Target, a DOG1 domain-containing protein from Gossypium (possibly a single domain of it): MMREKEQKSIKEGQRQVGAKLQAINYECGQLRRETNRIIQQTATTQIRLALMFNILKAREEGDFAKAHQLTALLREVVAMDELIAQI

Starting binder, a nanobody numbered sequentially along its chain: QVQLVESGGGVVQPGRSLRLSCAASGSISSINLMGWYRQAPGKQRELVASIITIGGRTNYADSVKGRFTISRDNSKNTMYLQMNSLKPEDTAVYYCYALPNVRDSSGNEVLEVYWGQGTQVTVSS

Backbone model:
């Protein structure tokens, strides 16, 4: 049978564990956001490089209309990247 | 080889909605970028909407912001363009494009741009 003093001690311990779990959850959240930002930056870099190579290939083949369209697409990807950097 | 197939085009009255689909098929390990262009008769091609699949980030032409929504079904390599509050100015052939990660004949993964054949959208009173 628990005494009132033991119940109060148990409840205080439960509160402190809860606070530590919240702090861990906050830290994990911050790490997850940072990791997602890096993943997104890597993904957009890969897209930009691929578009640059496709533009060069189109120009080498003489398909300047394709190169122009791909350049417009590259500019859109760059614009999305700049918006992300300001957030 | 990768093939992009558009569907969902048609003739509608102003103010109505259409939903376009673009399904990608072939030897695809992933798709990094998808989107839509449109071209009206006598006009230059216009980039309408795009989505970067990791993170789901989107971009829209100013002429369609607030009316069009691009989305993707990760499980089906399918992209959608929901077109609400359609106007006669939206009349065009709509083309999808994608930047899939494909395997070449040597088994290497490369990123290549593919274009669809287009679907006609006509908005007329």
């Amino acid at each position: 049978m628990m005494r009132e003093k033991e119940q109060k001690s148990i409840k205080e311990g439960q509160r402190q564990v809860g606070a530590k779990l919240q702090a861990i959850n906050y830290e994990c959240g911050q790490l997850r956001r940072e990791t997602n930002r890096i993943i997104q930056q890597t993904a957009t870099t890969q897209i930009r490089l691929a578009l640059m190579f496709n533009i060069l290939k189109a120009r080498e083949e003489g398909d300047f209309a394709k190169a122009h369209q791909l350049t417009a697409l590259l500019r859109e990807v760059v614009a999305m990247d700049e918006l992300i950097a300001q957030i | 080889q990768v093939q992009l197939v558009e569907s969902g085009g048609g003739v509608v009255q102003p103010g109505r909605s259409l939903r376009l689909s673009c399904a990608a098929s072939g030897s695809i390990s992933s798709i990094n970028l998808m989107g839509w262009y449109r071209q009206a008769p006598g006009k230059q091609r216009e980039l309408v909407a795009s989505i970067i699949t990791i993170g789901g980030r989107t971009n829209y032409a100013d002429s369609v912001k607030g009316r069009f929504t691009i989305s993707r079904d990760n499980s089906k390599n399918t992209m959608y363009l929901q077109m609400n509050s359609l106007k006669p100015e939206d009349t065009a052939v709509y083309y999808c494009y994608a930047l899939p990660n494909v395997r070449d004949s040597s088994g290497n993964e490369v990123l290549e741009v593919y274009w669809g054949q287009g679907t006609q959208v006509t908005v007329s009173s």

The site is helical, with the target's Ile47, Ala50, Leu70, Leu73 and Met80 lying among polar residues such as Gln40, Asn54 and Glu76. All three CDR loops and part of the nanobody framework meet it. Every structure and binding outcome here is a computed prediction, and none comes from an assay.

## Trial 1: positions 99 and 111

With tryptophan in place of Leu99 and phenylalanine in place of Leu111, predicted binding is weaker. Both CDR3 leucines originally touch the target's Ala50, and Leu99 also meets Ile47. The variant has no reliable placement, perhaps because the rings crowd this patch, though neither can be blamed separately.

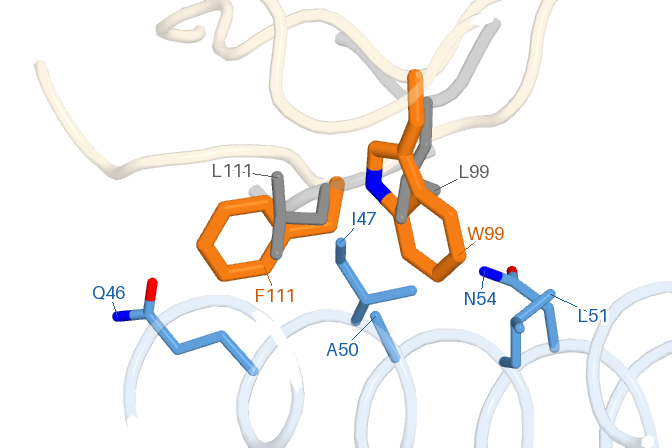
Binder substitutions to Trp99 and Phe111 near target Ile47 and Ala50, with old side chains gray, new ones orange and target residues blue. These views use one predicted model apiece and draw its polar contacts as dashes; the text follows the consensus of the predictions, so the two can differ.

## Trial 2: position 54

Arginine in place of Ile54 is predicted to diminish binding. This CDR2 isoleucine rests on the target's Ala43. The arginine variant yields no trustworthy complex, so contacts cannot explain the loss.

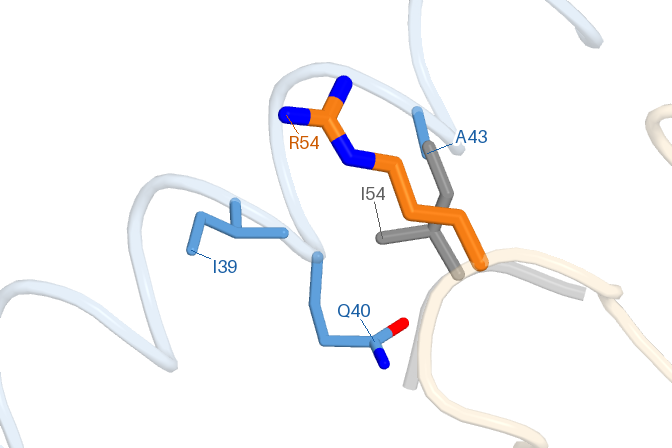
Arginine in place of binder Ile54, beside target Ile39, Gln40 and Ala43.

## Trial 3: position 57

With glutamate in place of Arg57, predicted affinity decreases and the binding geometry becomes uncertain. The CDR2 arginine lies against the target's Ile84, which a shorter, negatively charged side chain may cover poorly.

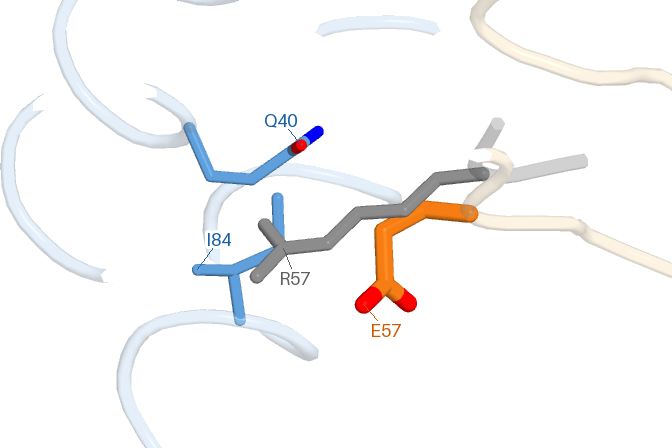
Glutamate in place of binder Arg57, with target Gln40 and Ile84.

## Trial 4: position 52

The design with threonine in place of Ile52 is expected to be a weaker binder. In CDR2, the isoleucine spans the target's Thr44, Ile47 and Met80. Smaller, more polar threonine plausibly sacrifices that hydrophobic packing, and no dependable pose emerges.

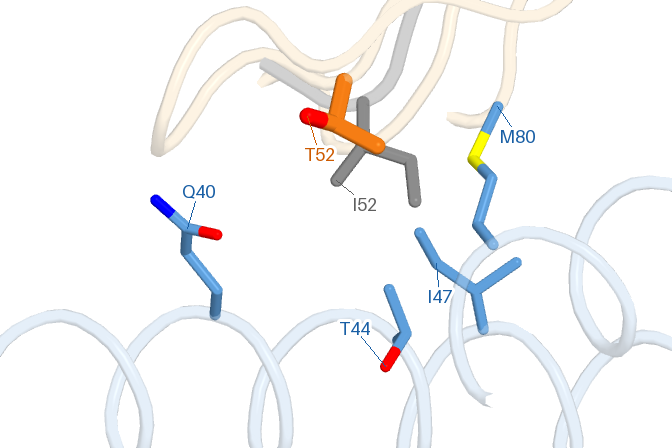
Threonine in place of binder Ile52, near target Thr44, Ile47 and Met80.

## Trial 5: positions 33 and 99

Phenylalanine in place of Leu33, together with proline in place of Leu99, weakens predicted binding. Both leucines contact the target's Ile47, with Leu33 in CDR1 also reaching Leu73. The variant cannot be placed with confidence; proline may distort CDR3, but its effect is not isolated.

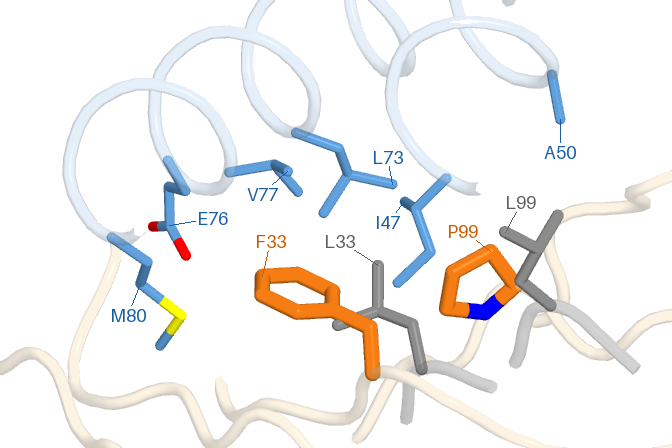
Binder substitutions to Phe33 and Pro99, near target Ile47, Ala50 and Leu73.

## Trial 6: position 32

Leucine in place of Asn32 is predicted to boost binding. The CDR1 asparagine touches the target's Ile47, whereas leucine meets both Ile47 and Gln46. A nonpolar side chain probably suits isoleucine better than an amide does. This design becomes the incumbent, the best so far and the basis for further substitutions.

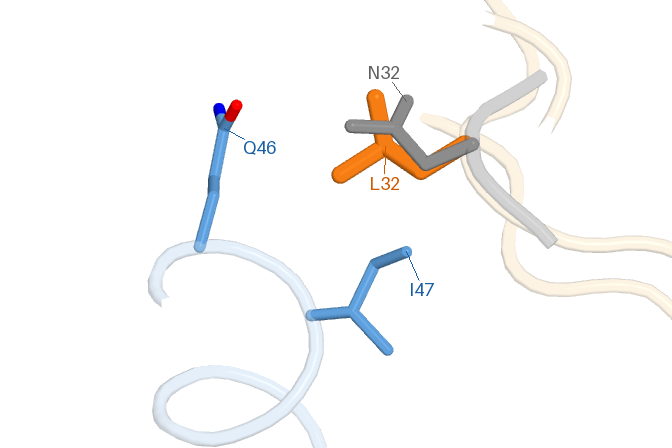
Leucine in place of binder Asn32, against target Gln46 and Ile47.

## Trial 7: positions 55, 59 and 113

With serine in place of Gly55, methionine in place of Asn59 and phenylalanine in place of Val113, predicted affinity decreases. Serine, like glycine, only grazes the target's Gln40. Methionine adds contact with Leu73 but forfeits the asparagine's hydrogen bond to Glu76. In CDR3, Phe113 lies on the target's Ala50, Leu51 and Asn54, giving up the valine's packing on Leu70 and Leu73 and its backbone hydrogen bond to Asn54.

The binder shifts, and its Ile52 leaves the target's Ile47. New framework bonds, including a salt bridge from Arg45 to the target's Asp63, apparently fail to compensate.

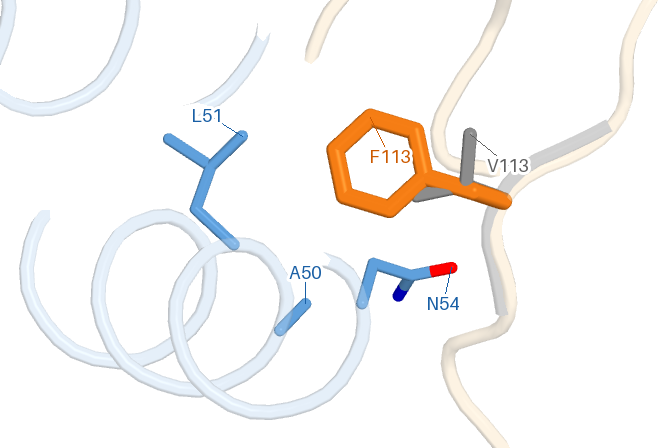
Phenylalanine in place of binder Val113, near target Ala50, Leu51 and Asn54, with the old binder superimposed on the new pose.

## Trial 8: position 59

Phenylalanine in place of Asn59 leaves predicted binding essentially unchanged. This CDR2 position still touches the target's Glu76 and Met80 but loses its hydrogen bond to Glu76, while the binder's Leu47 gains contact with Leu73. Packing may offset the missing bond. The incumbent keeps asparagine.

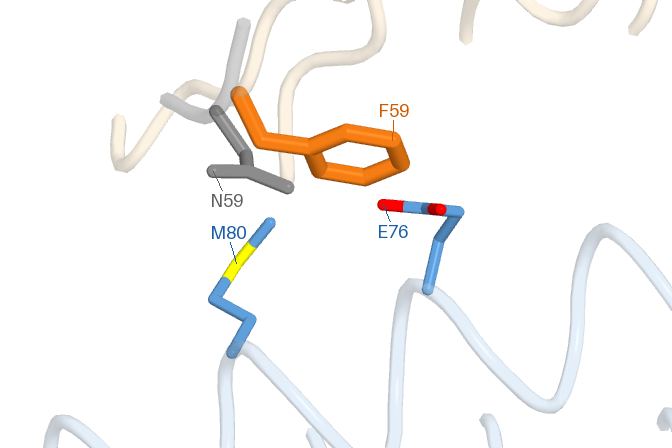
Phenylalanine in place of binder Asn59, beside target Glu76 and Met80.

## Trial 9: position 55

Predicted binding is weaker with arginine in place of Gly55. Where the CDR2 glycine skims the target's Gln40, arginine packs against Gln40 and Asn36 and hydrogen-bonds to the latter. Elsewhere, the binder's Ile54 gains Ile39 and its Leu47 trades Ala72 for Leu73. These contacts do not account for the decline.

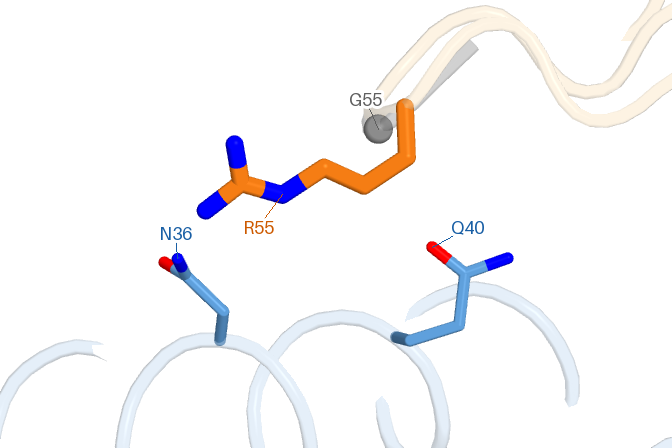
Arginine in place of binder Gly55, with target Asn36 and Gln40.

## Trial 10: position 97

Glutamate in place of Tyr97 is expected to give a weaker binder, with no well-defined pose. The CDR3 tyrosine covers the target's Leu73, and exchanging its ring for a charge probably disrupts that nonpolar contact.

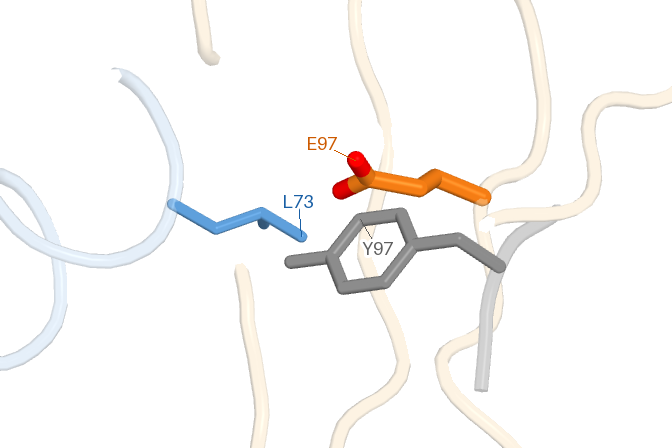
Glutamate in place of binder Tyr97, near target Leu73.

## Trial 11: positions 52, 57 and 59

With phenylalanine in place of both Ile52 and Arg57, and tyrosine in place of Asn59, predicted affinity decreases sharply. The original residues cover the target's Ile47, Glu76, Met80, Leu83 and Ile84, whereas the variant has no credible placement. So many rings may overcrowd CDR2, although one at position 59 alone is tolerated in trial 8.

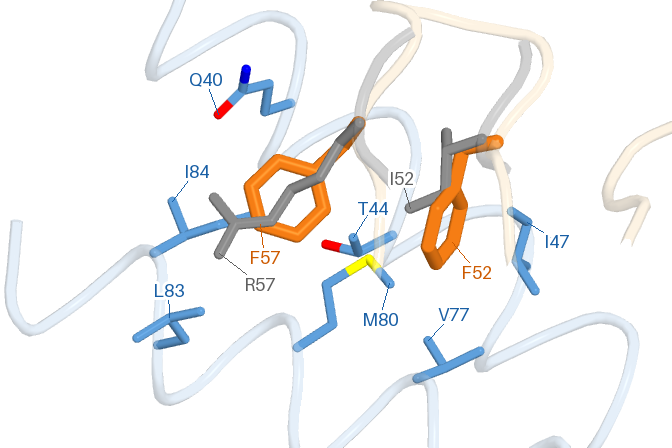
Binder substitutions to Phe52 and Phe57, near target Ile47, Met80, Leu83 and Ile84.

## Trial 12: positions 50 and 111

Proline in place of Ser50 and phenylalanine in place of Leu111 together strengthen predicted binding. In CDR2, proline settles against the target's Glu76 and Met80, which serine hardly reaches. Phe111 preserves the leucine's contact with Ala50 and backbone hydrogen bond to Asn54. Closer nonpolar packing may help, but the credit cannot be divided. Both substitutions join the incumbent, suggesting that Trp99, or its pairing with Phe111, is the difficulty in trial 1.

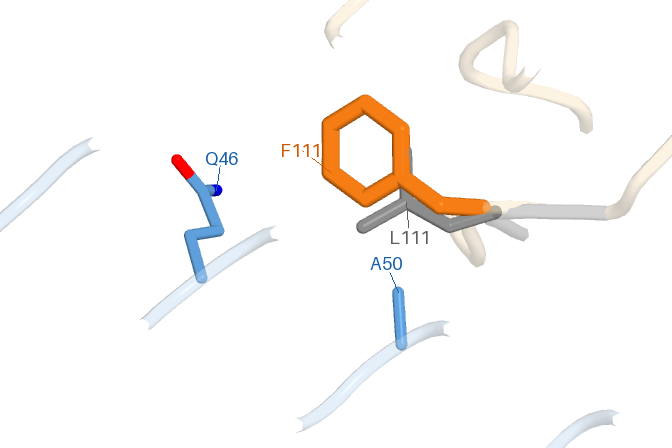
Phenylalanine in place of binder Leu111, beside target Gln46 and Ala50.

## Trial 13: position 100

With valine in place of Pro100, predicted affinity increases. Neither residue makes lasting contact with the target, so the effect may be indirect, through the shape of CDR3. Valine is carried forward.

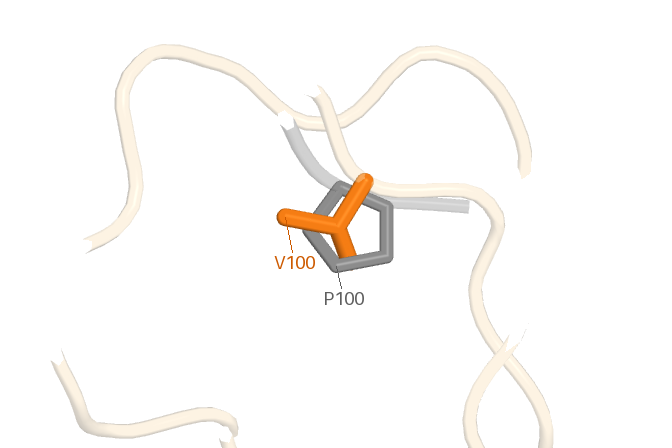
Valine in place of binder Pro100, with no target residue close enough to draw.

## Trial 14: positions 33, 54 and 57

The design with phenylalanine in place of Leu33, valine in place of Ile54 and methionine in place of Arg57 is expected to be a stronger binder. Phe33 retains the target's Ile47 and Leu73 and adds Val77. Val54 stays on Ala43 and gains a backbone hydrogen bond to Gln40. Met57 extends from Ile84 to Met80 and Leu83, a hydrophobic patch that should suit its flexible, uncharged side chain. The substitutions enter the incumbent together, with their separate contributions unknown.

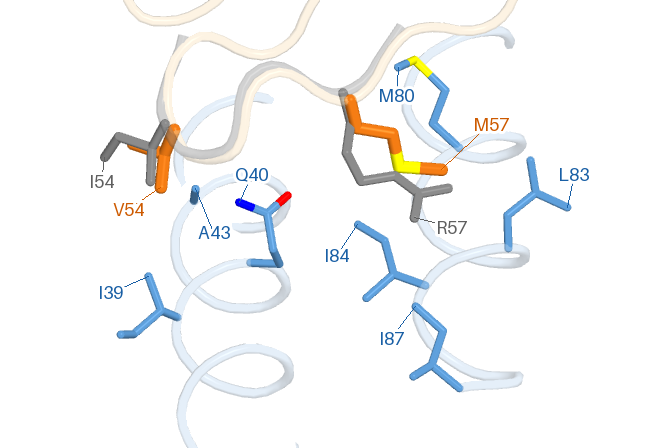
Binder substitutions to Met57 and Val54, near target Gln40, Ala43, Met80, Leu83 and Ile84.

## Trial 15: position 55

Leucine in place of Gly55 makes little difference to predicted affinity. It lies against the target's Ile39, Gln40 and Ala43, but the binder's Val54 loses its Ala43 contact and its hydrogen bond to Gln40. Gain and loss seem to cancel, and glycine stays.

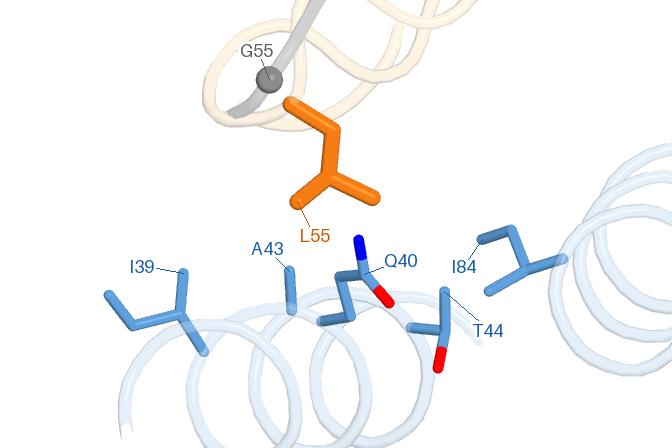
Leucine in place of binder Gly55, against target Ile39, Gln40 and Ala43.

## Trial 16: position 54

With arginine in place of Val54, predicted binding holds roughly steady, and the incumbent stands. Arginine keeps the target's Ala43 and adds Ile39 but lacks the backbone bond to Gln40. The contrast with trial 2 suggests that tolerance for arginine depends on the rest of the binder.

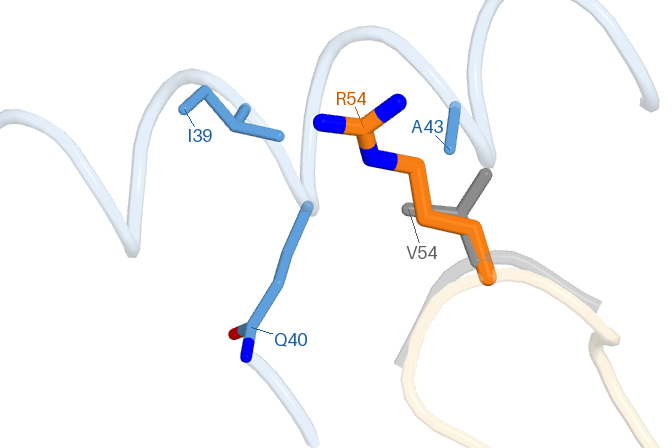
Arginine in place of binder Val54, beside target Ile39, Gln40 and Ala43.

## The final design

The best design is that of trial 14, carrying Leu32, Phe33, Pro50, Val54, Met57, Val100 and Phe111. Its predicted binding is far stronger than at the start, with moderate confidence in the modelled interface.

Final sequence: QVQLVESGGGVVQPGRSLRLSCAASGSISSILFMGWYRQAPGKQRELVAPIITVGGMTNYADSVKGRFTISRDNSKNTMYLQMNSLKPEDTAVYYCYALVNVRDSSGNEVFEVYWGQGTQVTVSS

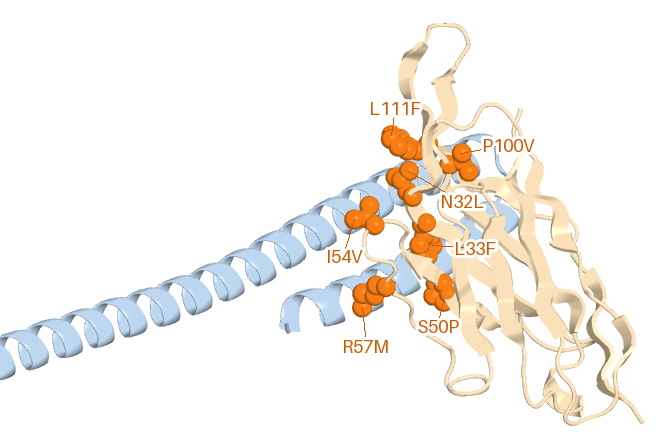
The final complex, with the target pale blue, the binder pale orange and side chains that differ from the start as orange spheres.

The predictions favor nonpolar coverage of the target's helices. Around its Ile47 and Ala50, they favor the binder's Leu32, Ile52 and Leu99, with phenylalanine accommodated at 33 and 111. The binder's Tyr97 and Val113 cover Leu73 and Leu70, supported by framework Leu47 and Trp115, while Pro50 and Met57 cover the stretch from Glu76 to Ile84. Hydrogen bonds from the binder's Asn59 and Val54 appear replaceable by packing, and position 55 gains nothing from the side chains tried.

The predictions argue against threonine at binder position 52, glutamate at 57 or 97, and arginine at 55. Less certainly, because these are tested only in combination, they discourage tryptophan or proline at 99, phenylalanine at 113 and clustered aromatic rings in CDR2.